Side-chain edits in a minibinder against a HicB-like antitoxin

The target is a HicB-like antitoxin domain-containing protein from Candidatus Berkelbacteria. Its site spans helical surface, a short stretch of strand and nearby loop residues, mixing charged, polar and nonpolar side chains.

Target sequence: MRNSYKKGNITVFVYPENSKFIGVCLELDIVEEGNNLEQVKNILSDAVKTHVEIVIKNKLSKNLLNRPAPKEYWDRFFSYLATIKQMKKNVMQQEVQPTLVSTIPFGSLTPC

Starting minibinder, 65 residues: MIKVEVERKKTKDRESYYLVVETPSKDADKLLKAVLKQVGLEDYYPKRAFYDDEKKLWVFAVRKR

The two are predicted to dock like this:
């Protein structure tokens, strides 16, 4: 499904790397970093909201709502999903890095 | 004078701006330098930059160094 001004979904994915946290919005090619999970979550949420608001407010191309992040982030995301699926089948045998995954409909990104 | 729309975004930990610039120019580096000087954000660097070819618009997300 392609994102439009009124309808769409975004995926936010936060993971630890090199003593920092990296947050990615996969559909908008937004990458942020911070010192802890909560900081990155807030920074990323604000960046996504602002990006969507700017695109819609200025009637910019819908292509800007469909800018996939580089492949490495998609690969990491799908690898994480596969890890979660494996954990559901087995007792956890490896430490799993903290991760936040959220899908946000566009309606929740704009005021009323 | 360069036509620039400025959107300020400030969180607890960060201050950034989105700069929307109408131009046929695809020379992002020269354009951004001029725009940052015009709006008084010369201490900022580009985190993201993208061009809307349909609207002939640059969008720069800039953050303070």
């Amino acid at each position: 499904m392609r994102n439009s001004y009124k309808k769409g979904n975004i995926t936010v994915f936060v993971y630890p790397e090199n003593s920092k946290f990296i947050g990615v919005c996969l559909e908008l090619d937004i990458v942020e970093e911070g010192n802890n999970l909560e900081q990155v979550k807030n920074i990323l949420s604000d960046a996504v909201k602002t990006h969507v608001e700017i695109v819609i407010k200025n009637k910019l191309s819908k292509n800007l709502l469909n800018r996939p992040a580089p492949k490495e982030y998609w690969d990491r995301f799908f690898s994480y999903l596969a890890t979660i699926k494996q954990m559901k089948k087995n007792v956890m045998q490896q430490e799993v890095q903290p991760t936040l995954v959220s899908t946000i409909p566009f309606g929740s990104l704009t005021p009323c | 004078m360069i036509k620039v729309e400025v959107e300020r975004k400030k969180t607890k930990d960060r201050e950034s701006y989105y700069l929307v610039v109408e131009t046929p120019s695809k020379d992002a580096d020269k354009l951004l330098k001029a725009v940052l000087k015009q709006v008084g954000l010369e201490d900022y660097y580009p985190k993201r930059a993208f061009y809307d070819d349909e609207k002939k618009l640059w969008v720069f997300a800039v953050r303070k160094r």

All structures and binding effects here are inferred by computation, and none has been observed experimentally. Each trial edits the parent, meaning the best binder so far, and is compared with it.

Trial 1 introduces E7D/F50N/L57D, which is predicted to lower affinity. In the parent, strand 1 residue E7 lies against target I54 and forms a salt bridge with target K57. F50, on strand 3, meets target H51, L64 and R67, while L57, on strand 4, meets target L60. The variant has no reliable pose. Shortening the acid and making two hydrophobic contacts polar could each hurt, but their effects cannot be separated.

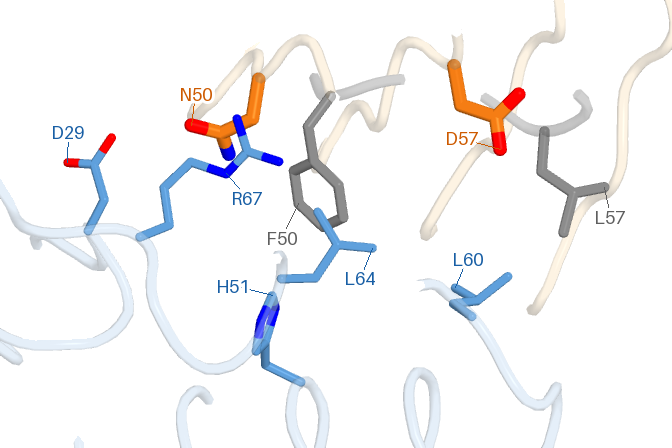
F50N and L57D near target H51, L60, L64 and R67, with old side chains gray, new ones orange and target residues blue. Here and below, any dashes link polar atoms that lie close in one sampled model; a bond that most other predictions lack is treated as absent in the text.

In trial 2, Y18L is predicted to be binding-neutral. On strand 2, tyrosine covers target T50 and I54, whereas the smaller leucine reaches only I54. The binder shifts, losing several packing contacts, pairing its K47 with target D46 and bringing its K9 near the like-charged target K57. Gains and losses may cancel, and the parent stays.

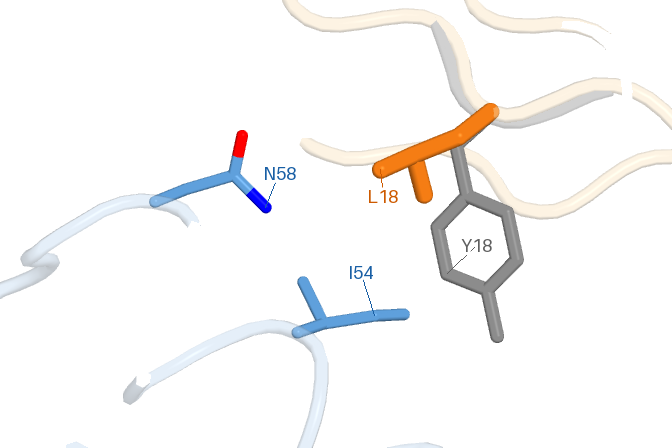
Y18L beside target I54 and N58, with the old binder overlaid on the new pose.

For trial 3, calculations indicate that F50Y is neutral toward complex formation. The ring still rests on target H51, L64 and R67, suggesting that the added hydroxyl fits but contributes little. Phenylalanine is retained.

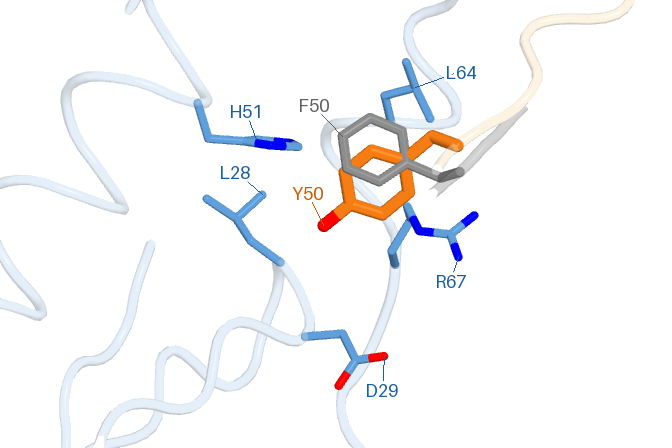
F50Y among target L28, D29, H51, L64 and R67.

Trial 4 introduces F50H, lowering the predicted affinity. No dependable pose emerges to show what becomes of the contacts with target H51, L64 and R67. A more polar ring that can carry positive charge may sit poorly between a leucine and an arginine.

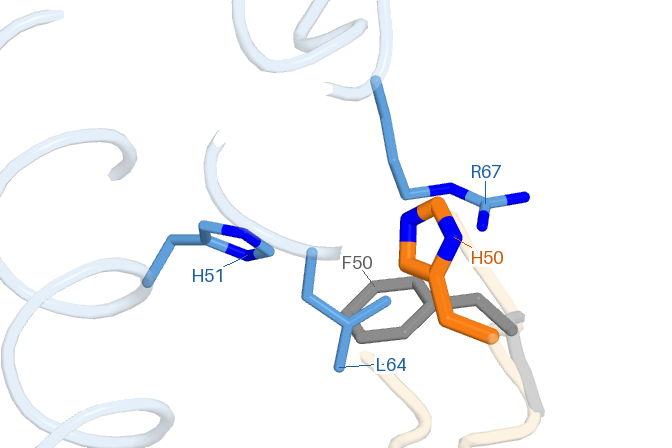
F50H beside target H51, L64 and R67.

In trial 5, R48L/F50T/R63A is a predicted loss for binding. Binder R48, on strand 3, and R63, on strand 4, both form salt bridges with target E32, and R48 also leans on target I30. The edits remove both charges along with the ring at position 50. The resulting pose is uncertain, and no single edit can be blamed.

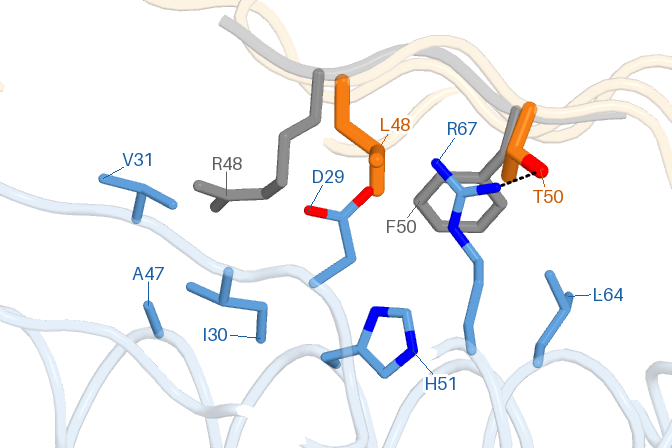
R48L and F50T near target I30, H51, L64 and R67.

For trial 6, calculations indicate that R48K disfavors complex formation. Lysine keeps the charge, yet the complex cannot be placed with confidence. Arginine's longer reach and flat guanidinium group may be what lets it engage target I30 and E32 together.

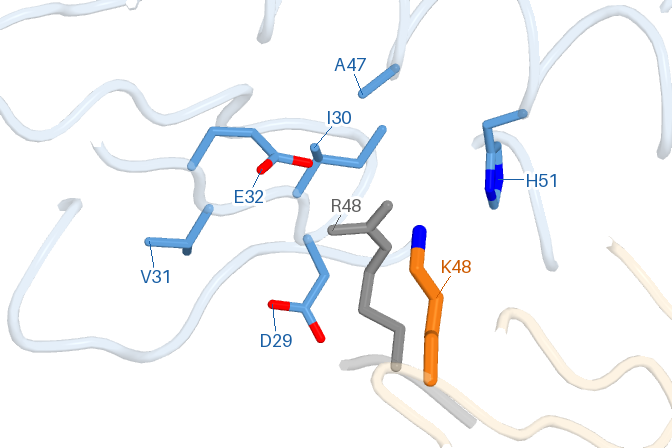
R48K near target I30, V31 and E32.

Trial 7 introduces L57I, which greatly raises the predicted affinity. Both residues contact target L60. Elsewhere, binder V59 gains target I54, while binder D52 stops packing against target S61 and L64. Isoleucine branches next to the backbone, which suits a strand and may seat this hydrophobic patch better, although the contacts hardly account for so large a gain. L57I enters the parent.

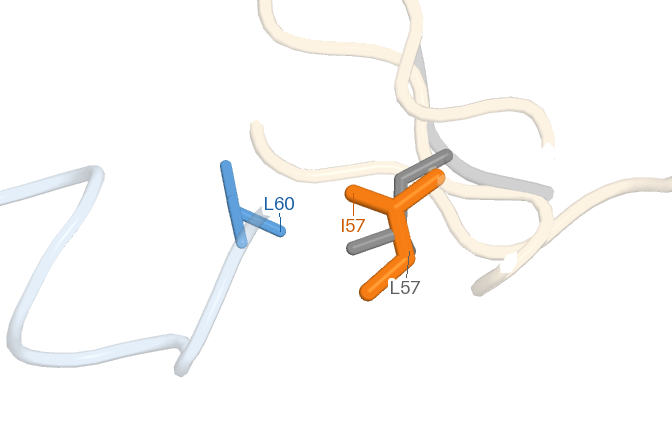
L57I next to target L60.

In trial 8, Y18F is a large predicted loss for binding. Phenylalanine meets target T50 and I54 just as tyrosine does, so the contacts leave the result unexplained. Only the hydroxyl is missing, but leucine also lacks it and was tolerated in the earlier parent, in a shifted pose. Y18 stays.

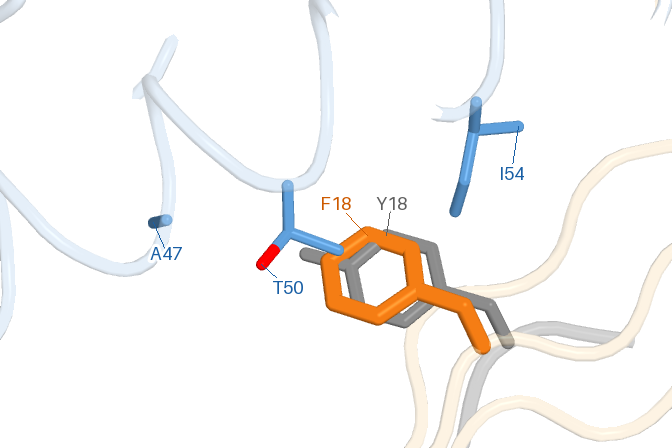
Y18F beside target A47, T50 and I54.

For trial 9, calculations indicate that D52E disfavors the complex. On strand 3, either acid touches target L60 and hydrogen-bonds to the backbone of target S61, and glutamate adds packing against S61. Its extra flexibility may make the same hydrogen bond costlier to hold, so aspartate remains.

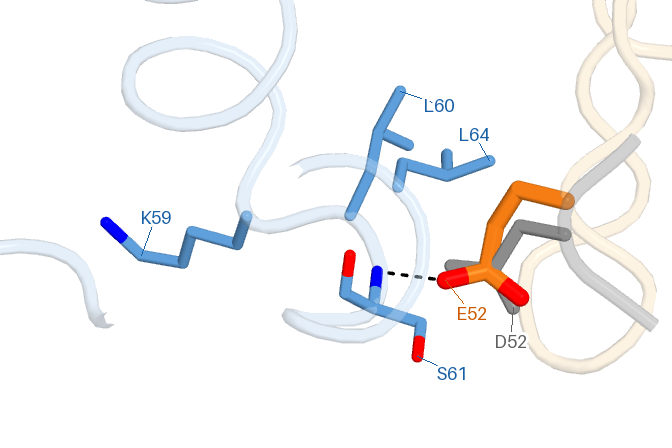
D52E near target K59, L60, S61 and L64.

Trial 10 introduces D13Y and raises the predicted affinity. In the parent, this loop aspartate lies against target Q39 and I43. Tyrosine keeps both and adds target N42. Its broad ring probably covers this helical surface better than a small charged group can, especially at the nonpolar I43. D13Y joins L57I in the parent.

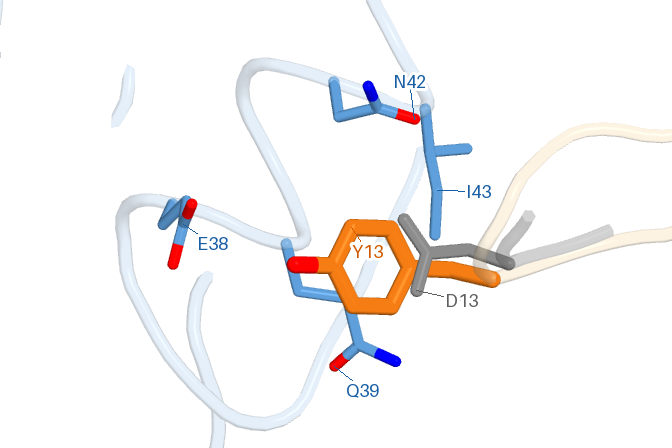
D13Y against target E38, Q39, N42 and I43.

In trial 11, K9E/R48H/A49N is a predicted loss for binding. On strand 1, K9 touches target T50 and pairs with target E53, whereas glutamate hydrogen-bonds to T50 and lies against the like-charged target D46. H48 keeps target I30 but trades the E32 salt bridge for a hydrogen bond to target H51. Position 49 only grazes target R67 either way. Losing two salt bridges on an acidic surface is a plausible cause, and the edits are dropped.

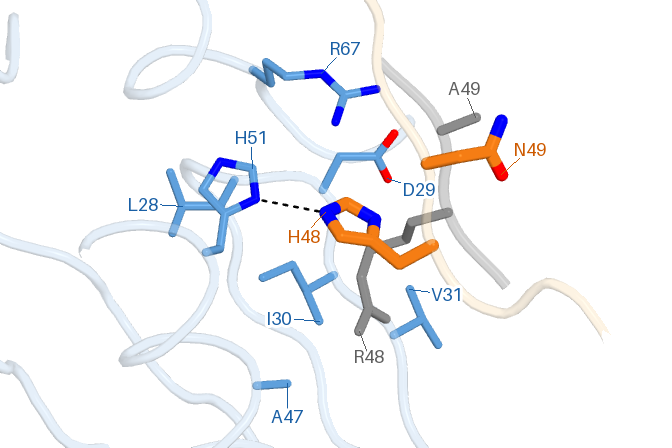
R48H and A49N near target I30, H51 and R67.

Trial 12 tries Y18F on the current parent, and calculations indicate that it disfavors binding, less sharply than before. The ring again keeps target T50 and I54. Among several changes elsewhere, binder R48 gives up its salt bridge with target E32 and hydrogen-bonds to target H51. That may contribute, but the preference for tyrosine remains without a clear local cause.

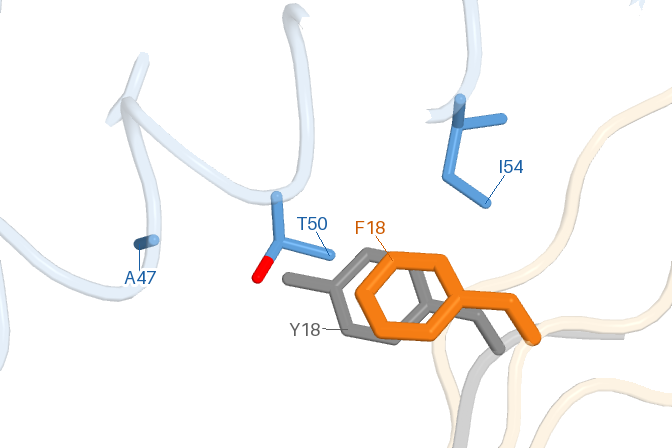
Y18F near target A47, T50 and I54.

Trial 13 introduces R48V, which is expected to lower affinity. Short and uncharged, valine replaces arginine's contacts with target I30 and E32 with no lasting contact at all. Binder E7 also loses its bridge to target K57. Together with the lysine result, this suggests that position 48 needs both reach and charge.

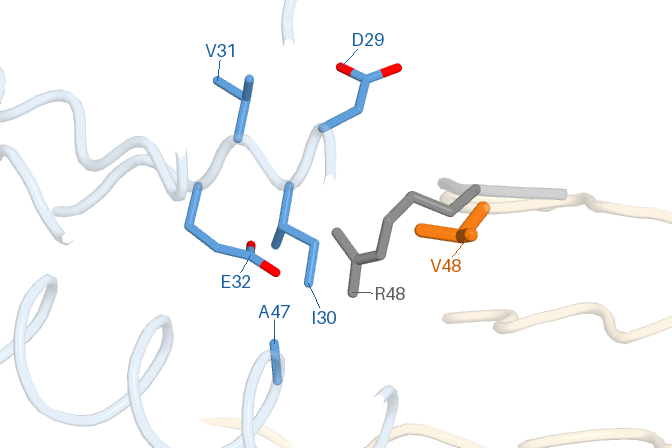
R48V near target I30, V31 and E32.

In trial 14, Y13T/K47I/Y51L is a predicted loss for binding. Threonine merely brushes target Q39 and I43, where tyrosine covered these and N42. On strand 3, I47 loses lysine's hydrogen bond to the backbone of target V31, and position 51 stays marginal to target L64. Binder R14 also loses its bond to the backbone of target E33. Any of these losses could matter, and the parent stands.

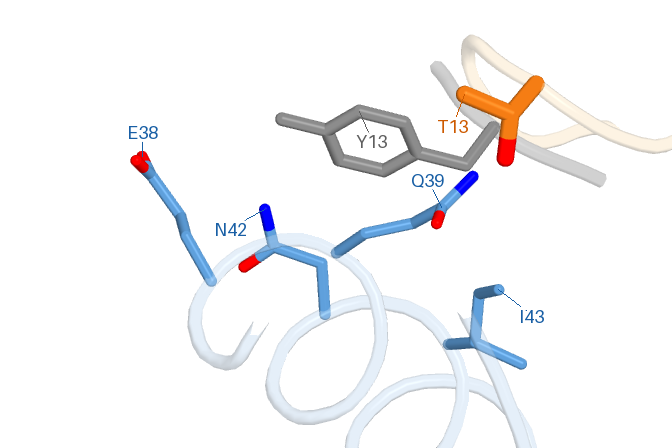
Y13T beside target E38, Q39, N42 and I43.

For trial 15, calculations indicate that Y51F is neutral toward complex formation. Either ring only skims target L64, so the hydroxyl probably has little to do at the interface. Y51 is kept.

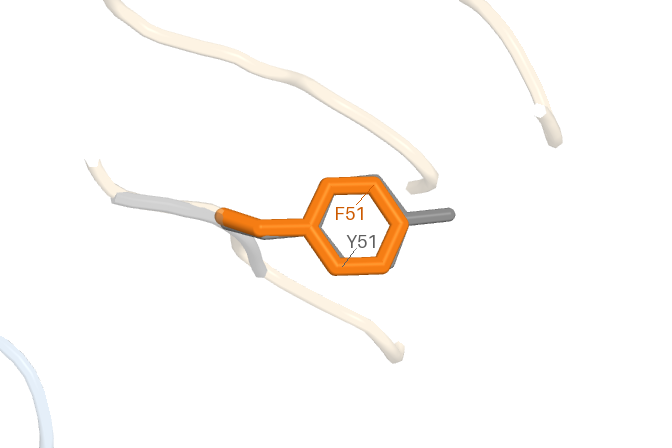
Y51F, with no target residue close enough to be drawn.

Trial 16 introduces I57V and leaves the predicted affinity about the same. Valine still reaches target L60. Nearby contacts rearrange, with binder V59 leaving target I54 and binder V20 meeting target N58. Valine shares isoleucine's branching, which supports the idea that shape matters more than size here. I57 remains.

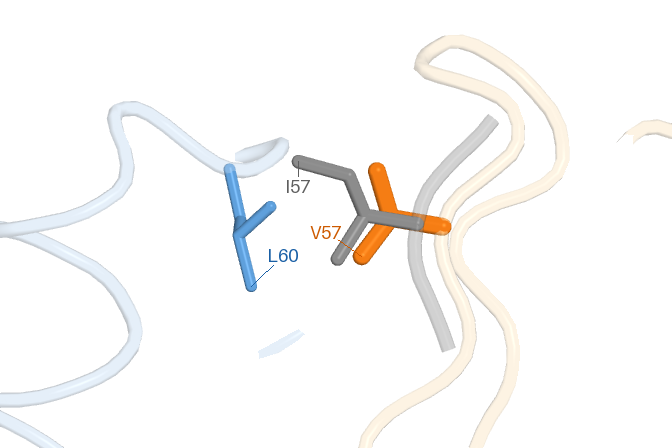
I57V next to target L60.

In trial 17, E7Y/R14A/F50A is a predicted gain for binding. Y7 replaces the salt bridge to target K57 with packing against target I54 and K57 and a hydrogen bond to target N58. On strand 2, A14 keeps target I43 but loses arginine's bond to the target E33 backbone. A50 retains only target R67. Binder Y13 now also reaches target E38, and binder K47 pairs with target E32, while binder K9 loses target E53. The new tyrosine may outweigh the trimmed contacts, but no variant isolates it. All three edits are carried forward.

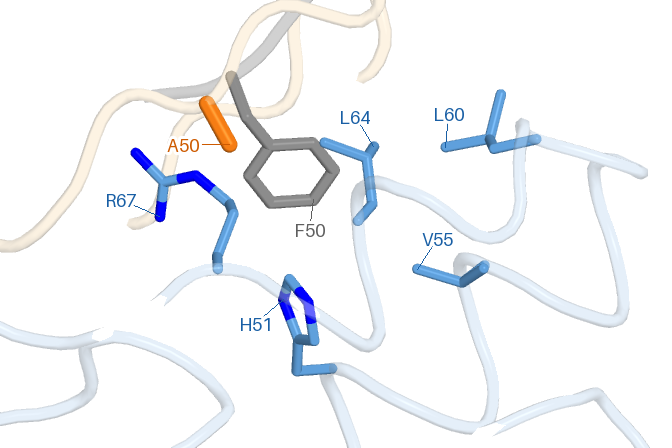
F50A near target H51, V55, L60, L64 and R67.

The best design overall is therefore E7Y/D13Y/R14A/F50A/L57I. It is predicted to bind far better than the starting design, with a confidently modelled interface.

Final sequence: MIKVEVYRKKTKYAESYYLVVETPSKDADKLLKAVLKQVGLEDYYPKRAAYDDEKKIWVFAVRKR

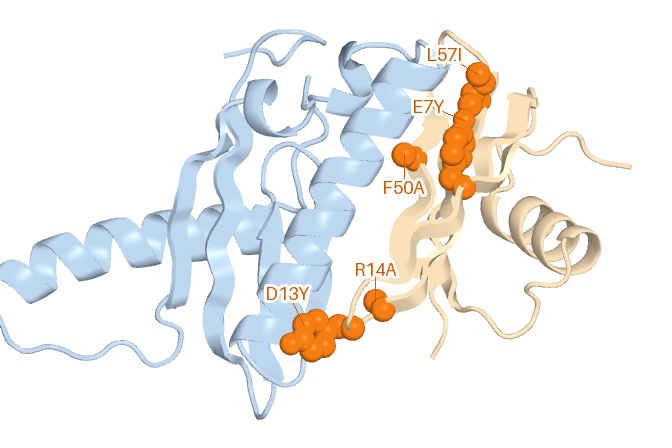
The final complex, target pale blue and binder pale orange, with side chains that differ from the start as orange spheres.

The predictions favor a binder that covers the target's helical surface with tyrosines: Y13 over target E38, Q39, N42 and I43, Y18 over target T50 and I54, and, on evidence from a combined edit, Y7 over target I54, K57 and N58. Against target L60, they favor isoleucine or valine at binder position 57. Target E32 calls for positive charge, supplied by binder K47, R48 and R63, with the clearest case for arginine at 48. A short aspartate at binder position 52 suits the backbone of target S61.

Binder position 51 accepts either tyrosine or phenylalanine. Position 50 accepts those rings too, and even alanine alongside the other final edits, so a ring there appears optional. The predictions argue against phenylalanine at 18, histidine at 50, glutamate at 52 and replacing R48, even with lysine, so a chemically conservative edit should not be assumed harmless on this target.